Mutating a nanobody against a DjlA N-terminal domain-containing protein

The target is a co-chaperone DjlA N-terminal domain-containing protein from Rhodothermales, possibly just one domain of it.

Target sequence: MIERDFLLRQVHQLAQVLAAVIGRRGEGDHVEAEEALAEGLQSTLGVRLDRLRAMSRPEVTALVSEDGAVSAEKAVALADVLSEDAEAEGRVRARWLYEAALAVGGPVPFDVQARLDALPEG

Starting nanobody, numbered sequentially along the chain: DVQLVESGGGLVQAGGSLRVSCAASGRTSLIRGTGWFRQAPGKEREFVAAISWPDDSTYYADSVKGRFTISRDSAKNTVYLQMNSLKPEDTAVYYCAAAFVSVPEFYYDEDAYNYWGQGTQVTVSS

Folding the sequences together gives this model.
């Protein structure tokens, strides 16, 4: 399997999860937004939302790593999704993922720092 | 949610110029890219141009490179497509679309865009 192609498919799927969550929330469907979040994460990463909310920093960082190296694209995409979690535990993991993306030292969207600063510290 | 509204389409003679606009509203802080696509009658929708919001990098289809310029006004959340040296084959409905990802490989792929406008008609007469 071409690792870049698989990575990009996952990033694309995470962006679709984000769109589903904000769409349901914009309609006032908060239960459906939670379901979209949980189903999207399960489908994309094979991880239950309640498990992800309980992960340590190294565990959540591993979810976005390939061969021991953090993928900034995947970290930002997952952080975007988790930043929309109604539960603080998800948003803490989003903060950790944005921090991981910035630590890679390559280019990231410049809005990442602003989003990180708006999230709870863990 | 994100909403996109195109404007500025119309009738123009070959060789002329036209500027179309895409105004974004709603959760615009999530947008990381805007693309323009076009669809002529009986044809599939095709990529025209895209701009990355974080760094204003631009991408163009070969058929429009050198004639079209995409730009962004970040203060107004508006993206423009300046179309110069227009040809009859540029006649199409032009759609803008917003993406939540700033990965260059995705800007050419319409499936990577999460929100779409209703389109604006551009007609180039000879």
């Amino acid at each position: 399997m071409i690792e870049r192609d698989f990575l990009l498919r996952q990033v694309h799927q995470l962006a679709q999860v984000l769109a589903a969550v904000i769409g349901r929330r914009g309609e006032g469907d908060h239960v459906e937004a939670e379901e979209a979040l949980a189903e999207g994460l399960q489908s994309t990463l094979g991880v239950r939302l309640d498990r992800l909310r309980a992960m340590s920093r190294p565990e959540v960082t591993a979810l976005v790593s390939e061969d021991g190296a953090v993928s900034a694209e995947k970290a930002v995409a997952l952080a975007d999704v988790l930043s929309e979690d109604a539960e603080a535990e998800g948003r803490v993991r989003a903060r950790w993922l944005y921090e991981a993306a910035l630590a890679v030292g390559g280019p990231v969207p410049f809005d990442v720092q602003a989003r990180l600063d708006a999230l709870p510290e863990g | 949610d994100v909403q996109l509204v195109e404007s500025g389409g119309g009738l123009v003679q070959a060789g002329g110029s036209l500027r179309v606009s895409c105004a974004a509203s709603g959760r615009t802080s999530l947008i990381r890219g805007t693309g323009w696509f076009r669809q002529a009658p009986g044809k599939e929708r095709e990529f025209v141009a895209a701009i990355s919001w974080p760094d204003d990098s631009t991408y163009y289809a070969d058929s429009v490179k050198g004639r079209f310029t995409i730009s962004r006004d970040s203060a107004k959340n508006t993206v423009y497509l300046q179309m110069n040296s227009l040809k009859p084959e540029d006649t199409a409905v032009y759609y803008c679309a917003a993406a939540f990802v700033s990965v260059p490989e995705f800007y050419y792929d319409e499936d990577a865009y999460n929100y779409w406008g209703q389109g604006t008609q551009v007609t180039v007469s000879s």

Every structure here is computed, and every verdict on binding comes from a predicted score, not a measurement.

1. Q: What happens on mutating the binder's leucine 30 to tyrosine in CDR1 and phenylalanine 106 to arginine in CDR3? A: The pair comes out ahead in the prediction and becomes the template. Leu30 lay against target Leu18 and Ile22. Tyr30 keeps Leu18, reaches Asp80, and both touches and hydrogen-bonds to Glu84 and Arg115, as suits a ring with a polar tip. Arg106 gives up phenylalanine's contacts with target Leu8, Val11 and His12. This step alone cannot apportion the credit.

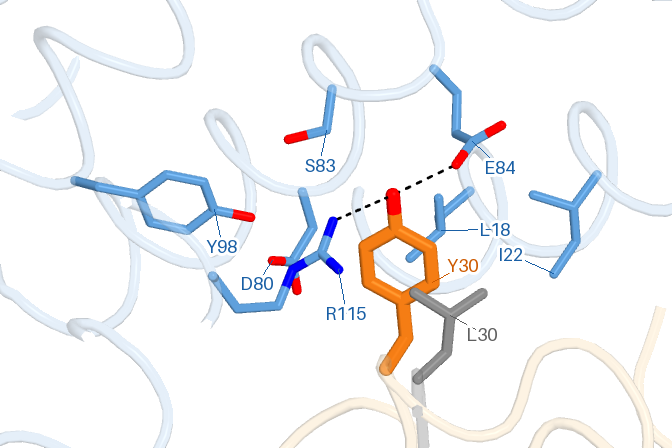
Leucine 30 to tyrosine near Leu18, Glu84 and Arg115, with the old side chain gray, the new one orange and target residues blue. The close-ups each come from a single predicted structure, whose polar contacts are dashed; the text goes by what most predictions agree on, which may be fewer bonds.

2. Q: What about tyrosine 30 to valine, proline 54 to isoleucine in CDR2, and glutamate 105 to tyrosine in CDR3? A: The result is a large predicted loss, with no reliable placement of the binder. Valine cannot make Tyr30's hydrogen bonds, and tyrosine cannot replace Glu105's salt bridge to target Arg4. Pro54 had rested on target Pro109 and Phe110. Any of these mutations could contribute.

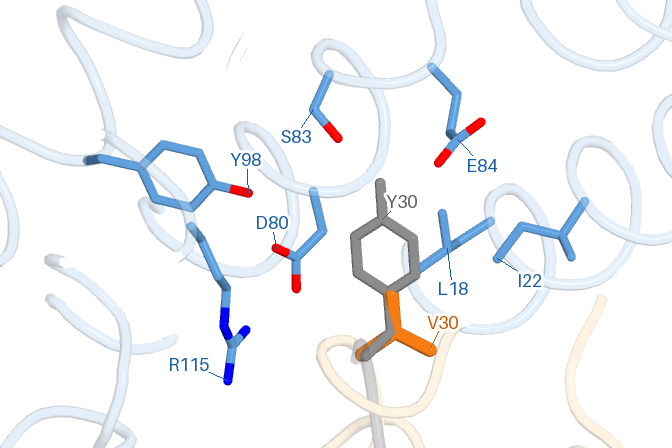
Tyrosine 30 to valine, with target Leu18, Glu84 and Arg115.

3. Q: How does tyrosine 30 to glycine fare alone? A: It falls far behind in the prediction, again without a trustworthy pose. Glycine removes the whole side chain that spanned target Leu18, Asp80, Glu84 and Arg115, suggesting that this side chain anchors the binder.

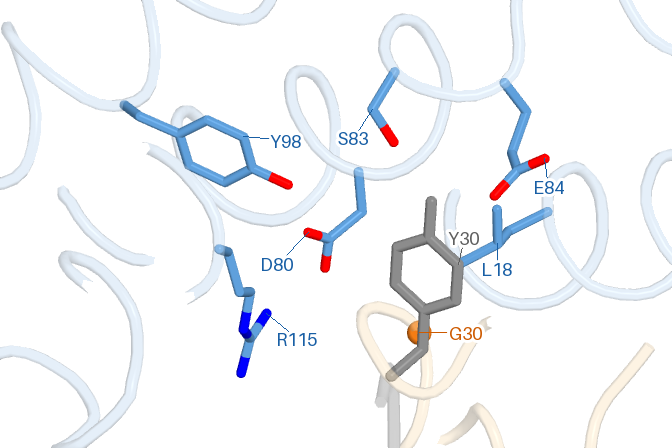
Tyrosine 30 to glycine, with target Leu18, Asp80 and Glu84.

4. Q: And tyrosine 30 to leucine, the starting residue? A: This is expected to reduce affinity. Leucine lies on target Leu18 and Ile22 but offers no hydrogen bonds to Glu84 or Arg115. Because Arg106 stays in place, the comparison shows that tyrosine itself contributes to the predicted gain in step 1.

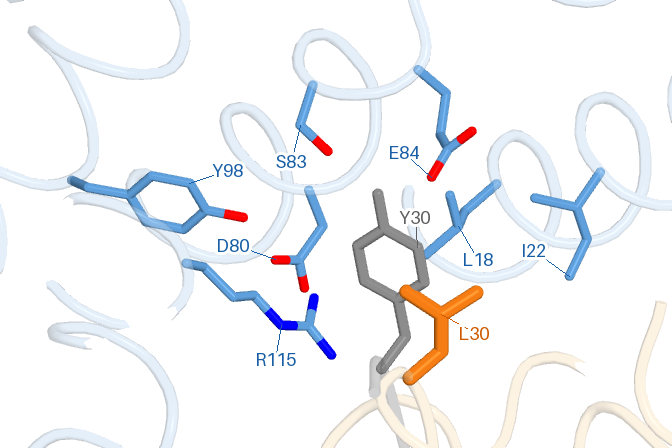
Tyrosine 30 to leucine, with target Leu18, Ile22 and Glu84.

5. Q: What follows from asparagine 114 to glutamine in CDR3? A: The mutation is predicted to be beneficial and joins the template. Asn114 only grazes target Ala15, Gln16 and Ala19, whereas Gln114 settles against them. The extra methylene probably lets the same amide chemistry reach a helix face lined with small side chains.

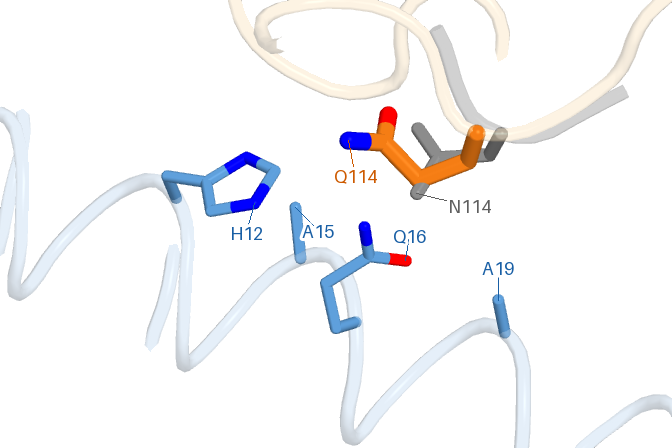
Asparagine 114 to glutamine, with target Ala15, Gln16 and Ala19.

6. Q: Suppose we combine tyrosine 30 to asparagine, arginine 32 to leucine in CDR1, and glutamine 114 to methionine? A: The variant is far inferior by the score, and its position on the target is uncertain. Asparagine lacks Tyr30's reach, leucine cannot form Arg32's salt bridges to target Asp80 and Asp111, and methionine replaces the newly seated Gln114. Their separate effects are unresolved.

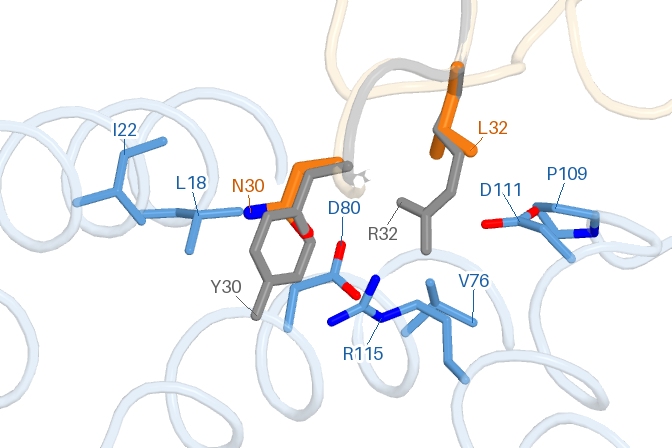
Tyrosine 30 to asparagine and arginine 32 to leucine, laid onto the template's pose near target Leu18, Asp80 and Asp111.

7. Q: What of proline 54 to isoleucine, with valine 103 to phenylalanine and tyrosine 115 to phenylalanine in CDR3? A: Together they are predicted to be deleterious. Ile54 still meets target Pro109, while Phe103 keeps Leu8 and trades Glu73 for Val11. Phe115 stays on target Ala19 but lacks the hydroxyl that bonded to its backbone. Binder Asp1 and Ser102 also lose touch with the target, and no single cause is isolated.

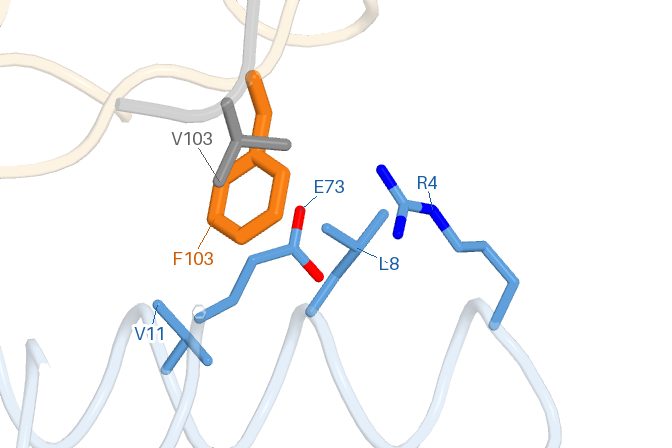
Valine 103 to phenylalanine, with target Leu8, Val11 and Glu73.

8. Q: How about arginine 32 to lysine, plus phenylalanine 100 to leucine and serine 102 to threonine in CDR3? A: These are expected to reduce affinity sharply. Lys32 loses the salt bridges to target Asp80 and Asp111 yet remains near the like-charged Arg115. Leu100 holds target Leu18 and Ala19 but not Ile22, and Thr102 leaves Pro109. Binder Arg27 also loses its salt bridge to target Glu84. Conservative substitutions can apparently add up to considerable disruption.

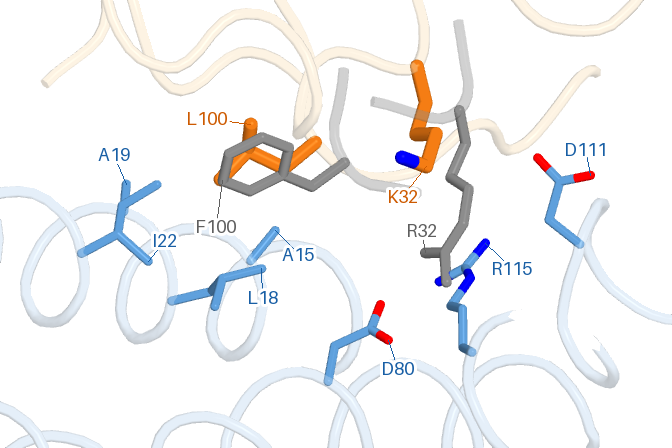
Phenylalanine 100 to leucine and arginine 32 to lysine, with target Leu18, Ile22, Asp80 and Asp111.

9. Q: What does proline 54 to valine do alone? A: It is predicted to be neutral, and the template keeps proline. Valine rests on target Pro109 as proline does, so a compact nonpolar side chain seems sufficient. Binder Asp1 and Ser102 lose their contacts with target Gly23 and Pro109 at little apparent cost.

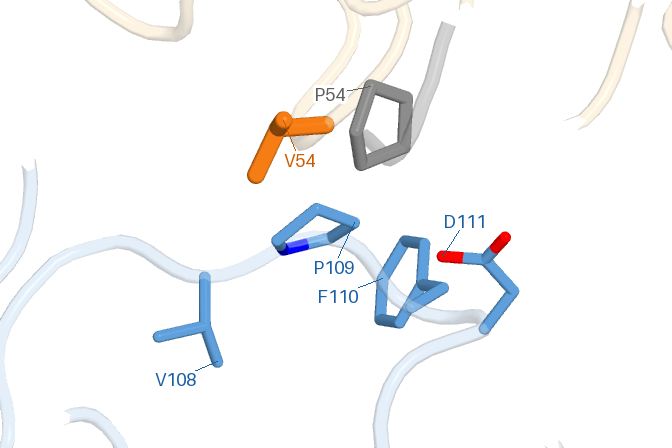
Proline 54 to valine, with target Pro109 and Phe110.

10. Q: What is the effect of tyrosine 30 to histidine? A: The predicted loss is large. His30 still touches target Leu18 and Asp80 and hydrogen-bonds to Glu84 and Arg115, but no longer lies against that last pair. Binder Ser29 also loses a hydrogen bond to target Arg115. The smaller, more polar ring may fill the site poorly.

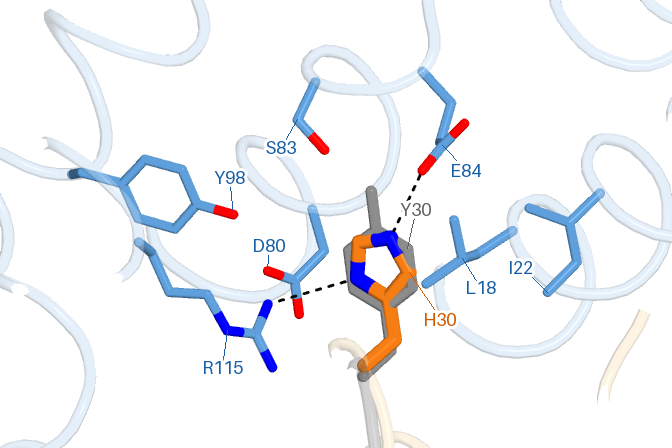
Tyrosine 30 to histidine, with target Asp80, Glu84 and Arg115.

11. Q: What comes of glycine 33 to alanine in CDR1, serine 57 to glycine in CDR2, and arginine 106 to phenylalanine? A: The combination is superior by the score and becomes the template. Arg106 by now touches target Leu8; phenylalanine adds His12, plausibly suiting this largely nonpolar patch better. Binder Tyr30 gains target Ile22 and binder Phe100 gains target Ala15, although the hydrogen bond from binder Tyr115 disappears. Positions 33 and 57 make no lasting contact before or after, but could influence loop shape, so the credit stays with the trio.

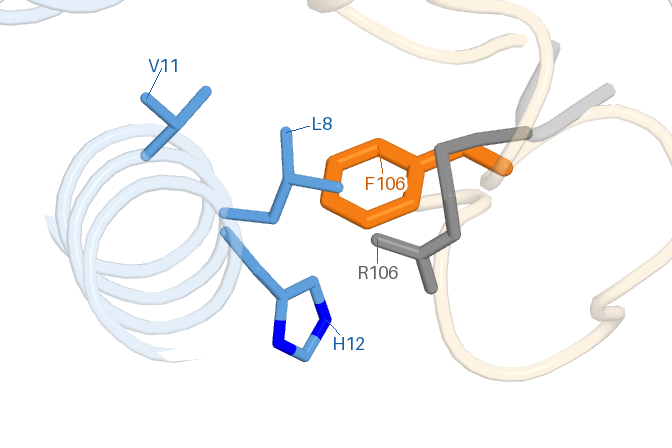
Arginine 106 to phenylalanine, with target Leu8, Val11 and His12.

12. Q: Where does alanine 112 to threonine in CDR3 leave us? A: It comes out behind in the prediction. Either residue only brushes target His12. Elsewhere, binder Val103 and Gln114 gain contacts, while Tyr30, Phe100 and Glu105 slip off target Ile22, Ala15 and Leu8, respectively. The branched side chain may nudge the loop, though its own contacts do not explain the result.

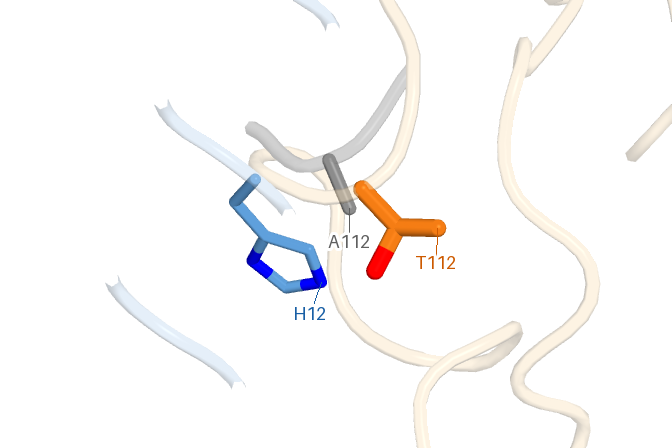
Alanine 112 to threonine beside target His12.

13. Q: How does tyrosine 30 to glutamine compare? A: It is predicted to be strongly deleterious. Gln30 retains target Leu18 and Ile22 and the hydrogen bonds to Glu84 and Arg115, but loses the ring's close fit against Asp80, Glu84 and Arg115. Binder Ser29 again loses a hydrogen bond. Since leucine costs less than glutamine or histidine, nonpolar bulk seems to matter, and hydrogen bonds alone cannot replace it.

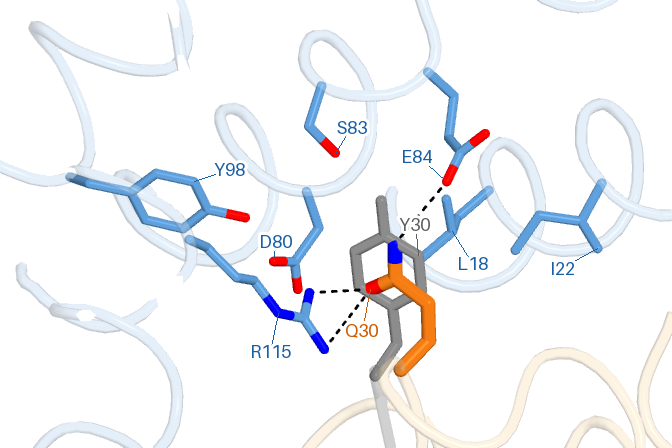
Tyrosine 30 to glutamine, with target Leu18, Glu84 and Arg115.

14. Q: And aspartate 55 to isoleucine in CDR2? A: The variant is inferior by the score. Asp55 has no persistent partner on the target, whereas Ile55 touches target Pro107. That added contact does not account for the loss; perhaps this exposed loop position is better served by a polar residue.

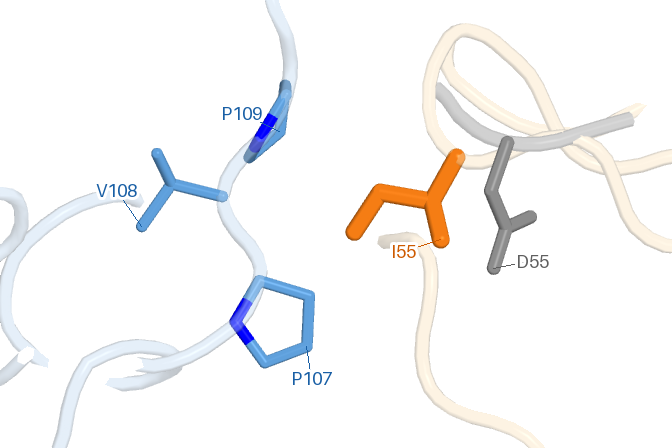
Aspartate 55 to isoleucine, with target Pro107, Val108 and Pro109.

15. Q: What if tyrosine 30 to leucine accompanies glutamate 105 to aspartate? A: The pair lands far behind in the prediction. Leu30 again holds only target Leu18 and Ile22. Asp105 preserves both the salt bridge to target Arg4 and the contact with Leu8, but the binder's Asp111 loses its backbone hydrogen bond to target His12. The drop exceeds that in step 4, hinting at a cost for the shorter acid, although the template has also changed.

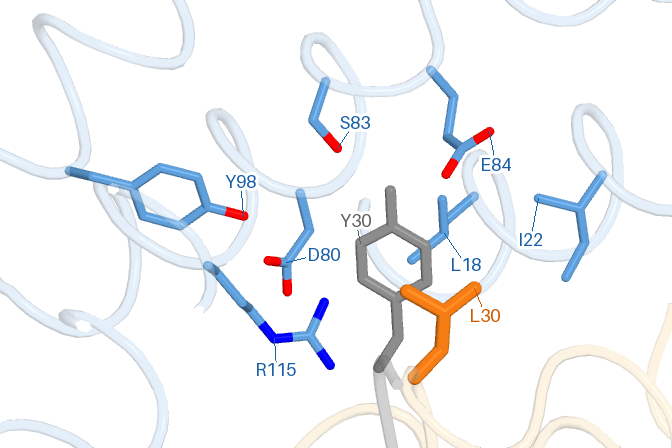
Tyrosine 30 to leucine, with target Leu18, Ile22 and Arg115.

16. Q: What results from arginine 32 to methionine, phenylalanine 100 to arginine and valine 103 to isoleucine? A: Affinity is expected to fall steeply. The binder shifts, and Met32 touches target Phe110 in place of Asp80 and Pro109. Arg100 leaves target Ala15 and Ala19 and forms salt bridges to Asp80 and Glu84, near the like-charged Arg115, while binder Arg27 loses Glu84. Ile103, like valine, makes only glancing contact. The new salt bridges seem not to repay the disrupted arrangement.

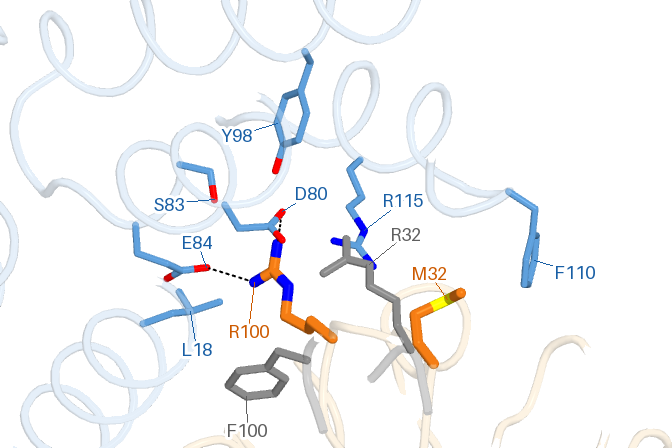
Phenylalanine 100 to arginine and arginine 32 to methionine, with target Asp80, Glu84, Phe110 and Arg115.

The best design is the template from step 11, far ahead of the start in the prediction and with a confidently modelled interface. It carries Tyr30, Ala33, Gly57 and Gln114, with the original Phe106 restored.

Final sequence: DVQLVESGGGLVQAGGSLRVSCAASGRTSYIRATGWFRQAPGKEREFVAAISWPDDGTYYADSVKGRFTISRDSAKNTVYLQMNSLKPEDTAVYYCAAAFVSVPEFYYDEDAYQYWGQGTQVTVSS

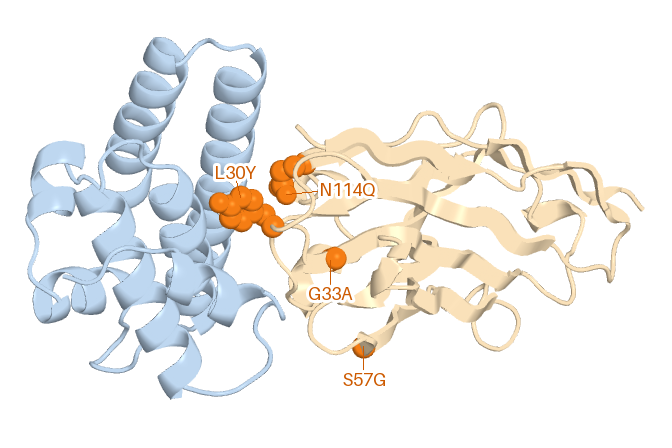
The whole final complex, with the target pale blue, the binder pale orange and side chains that differ from the start as orange spheres.

What does this target want from a binder? The predictions most clearly favor tyrosine at binder position 30, laying a broad ring by target Leu18 and Ile22 while hydrogen-bonding to Glu84 and Arg115. Around it, binder Arg27 and Arg32 pair with target Glu84 and Asp80, and Ser29 bonds to Arg115.

In CDR3, the favored design sets nonpolar Phe100, Val101 and Phe106 along the target helix from Leu8 to Ala19, with Glu105 opposite target Arg4 and the backbone of its own Asp111 bonded to target His12. Position 114 does better with glutamine's reach than with asparagine, and position 54 accepts proline or valine.

The predictions argue against smaller side chains at binder position 30, even those that keep the hydrogen bonds, and against threonine at 112 or isoleucine at 55. Replacing Arg32, Phe100 or Glu105 also looks risky, though each is changed only alongside other mutations.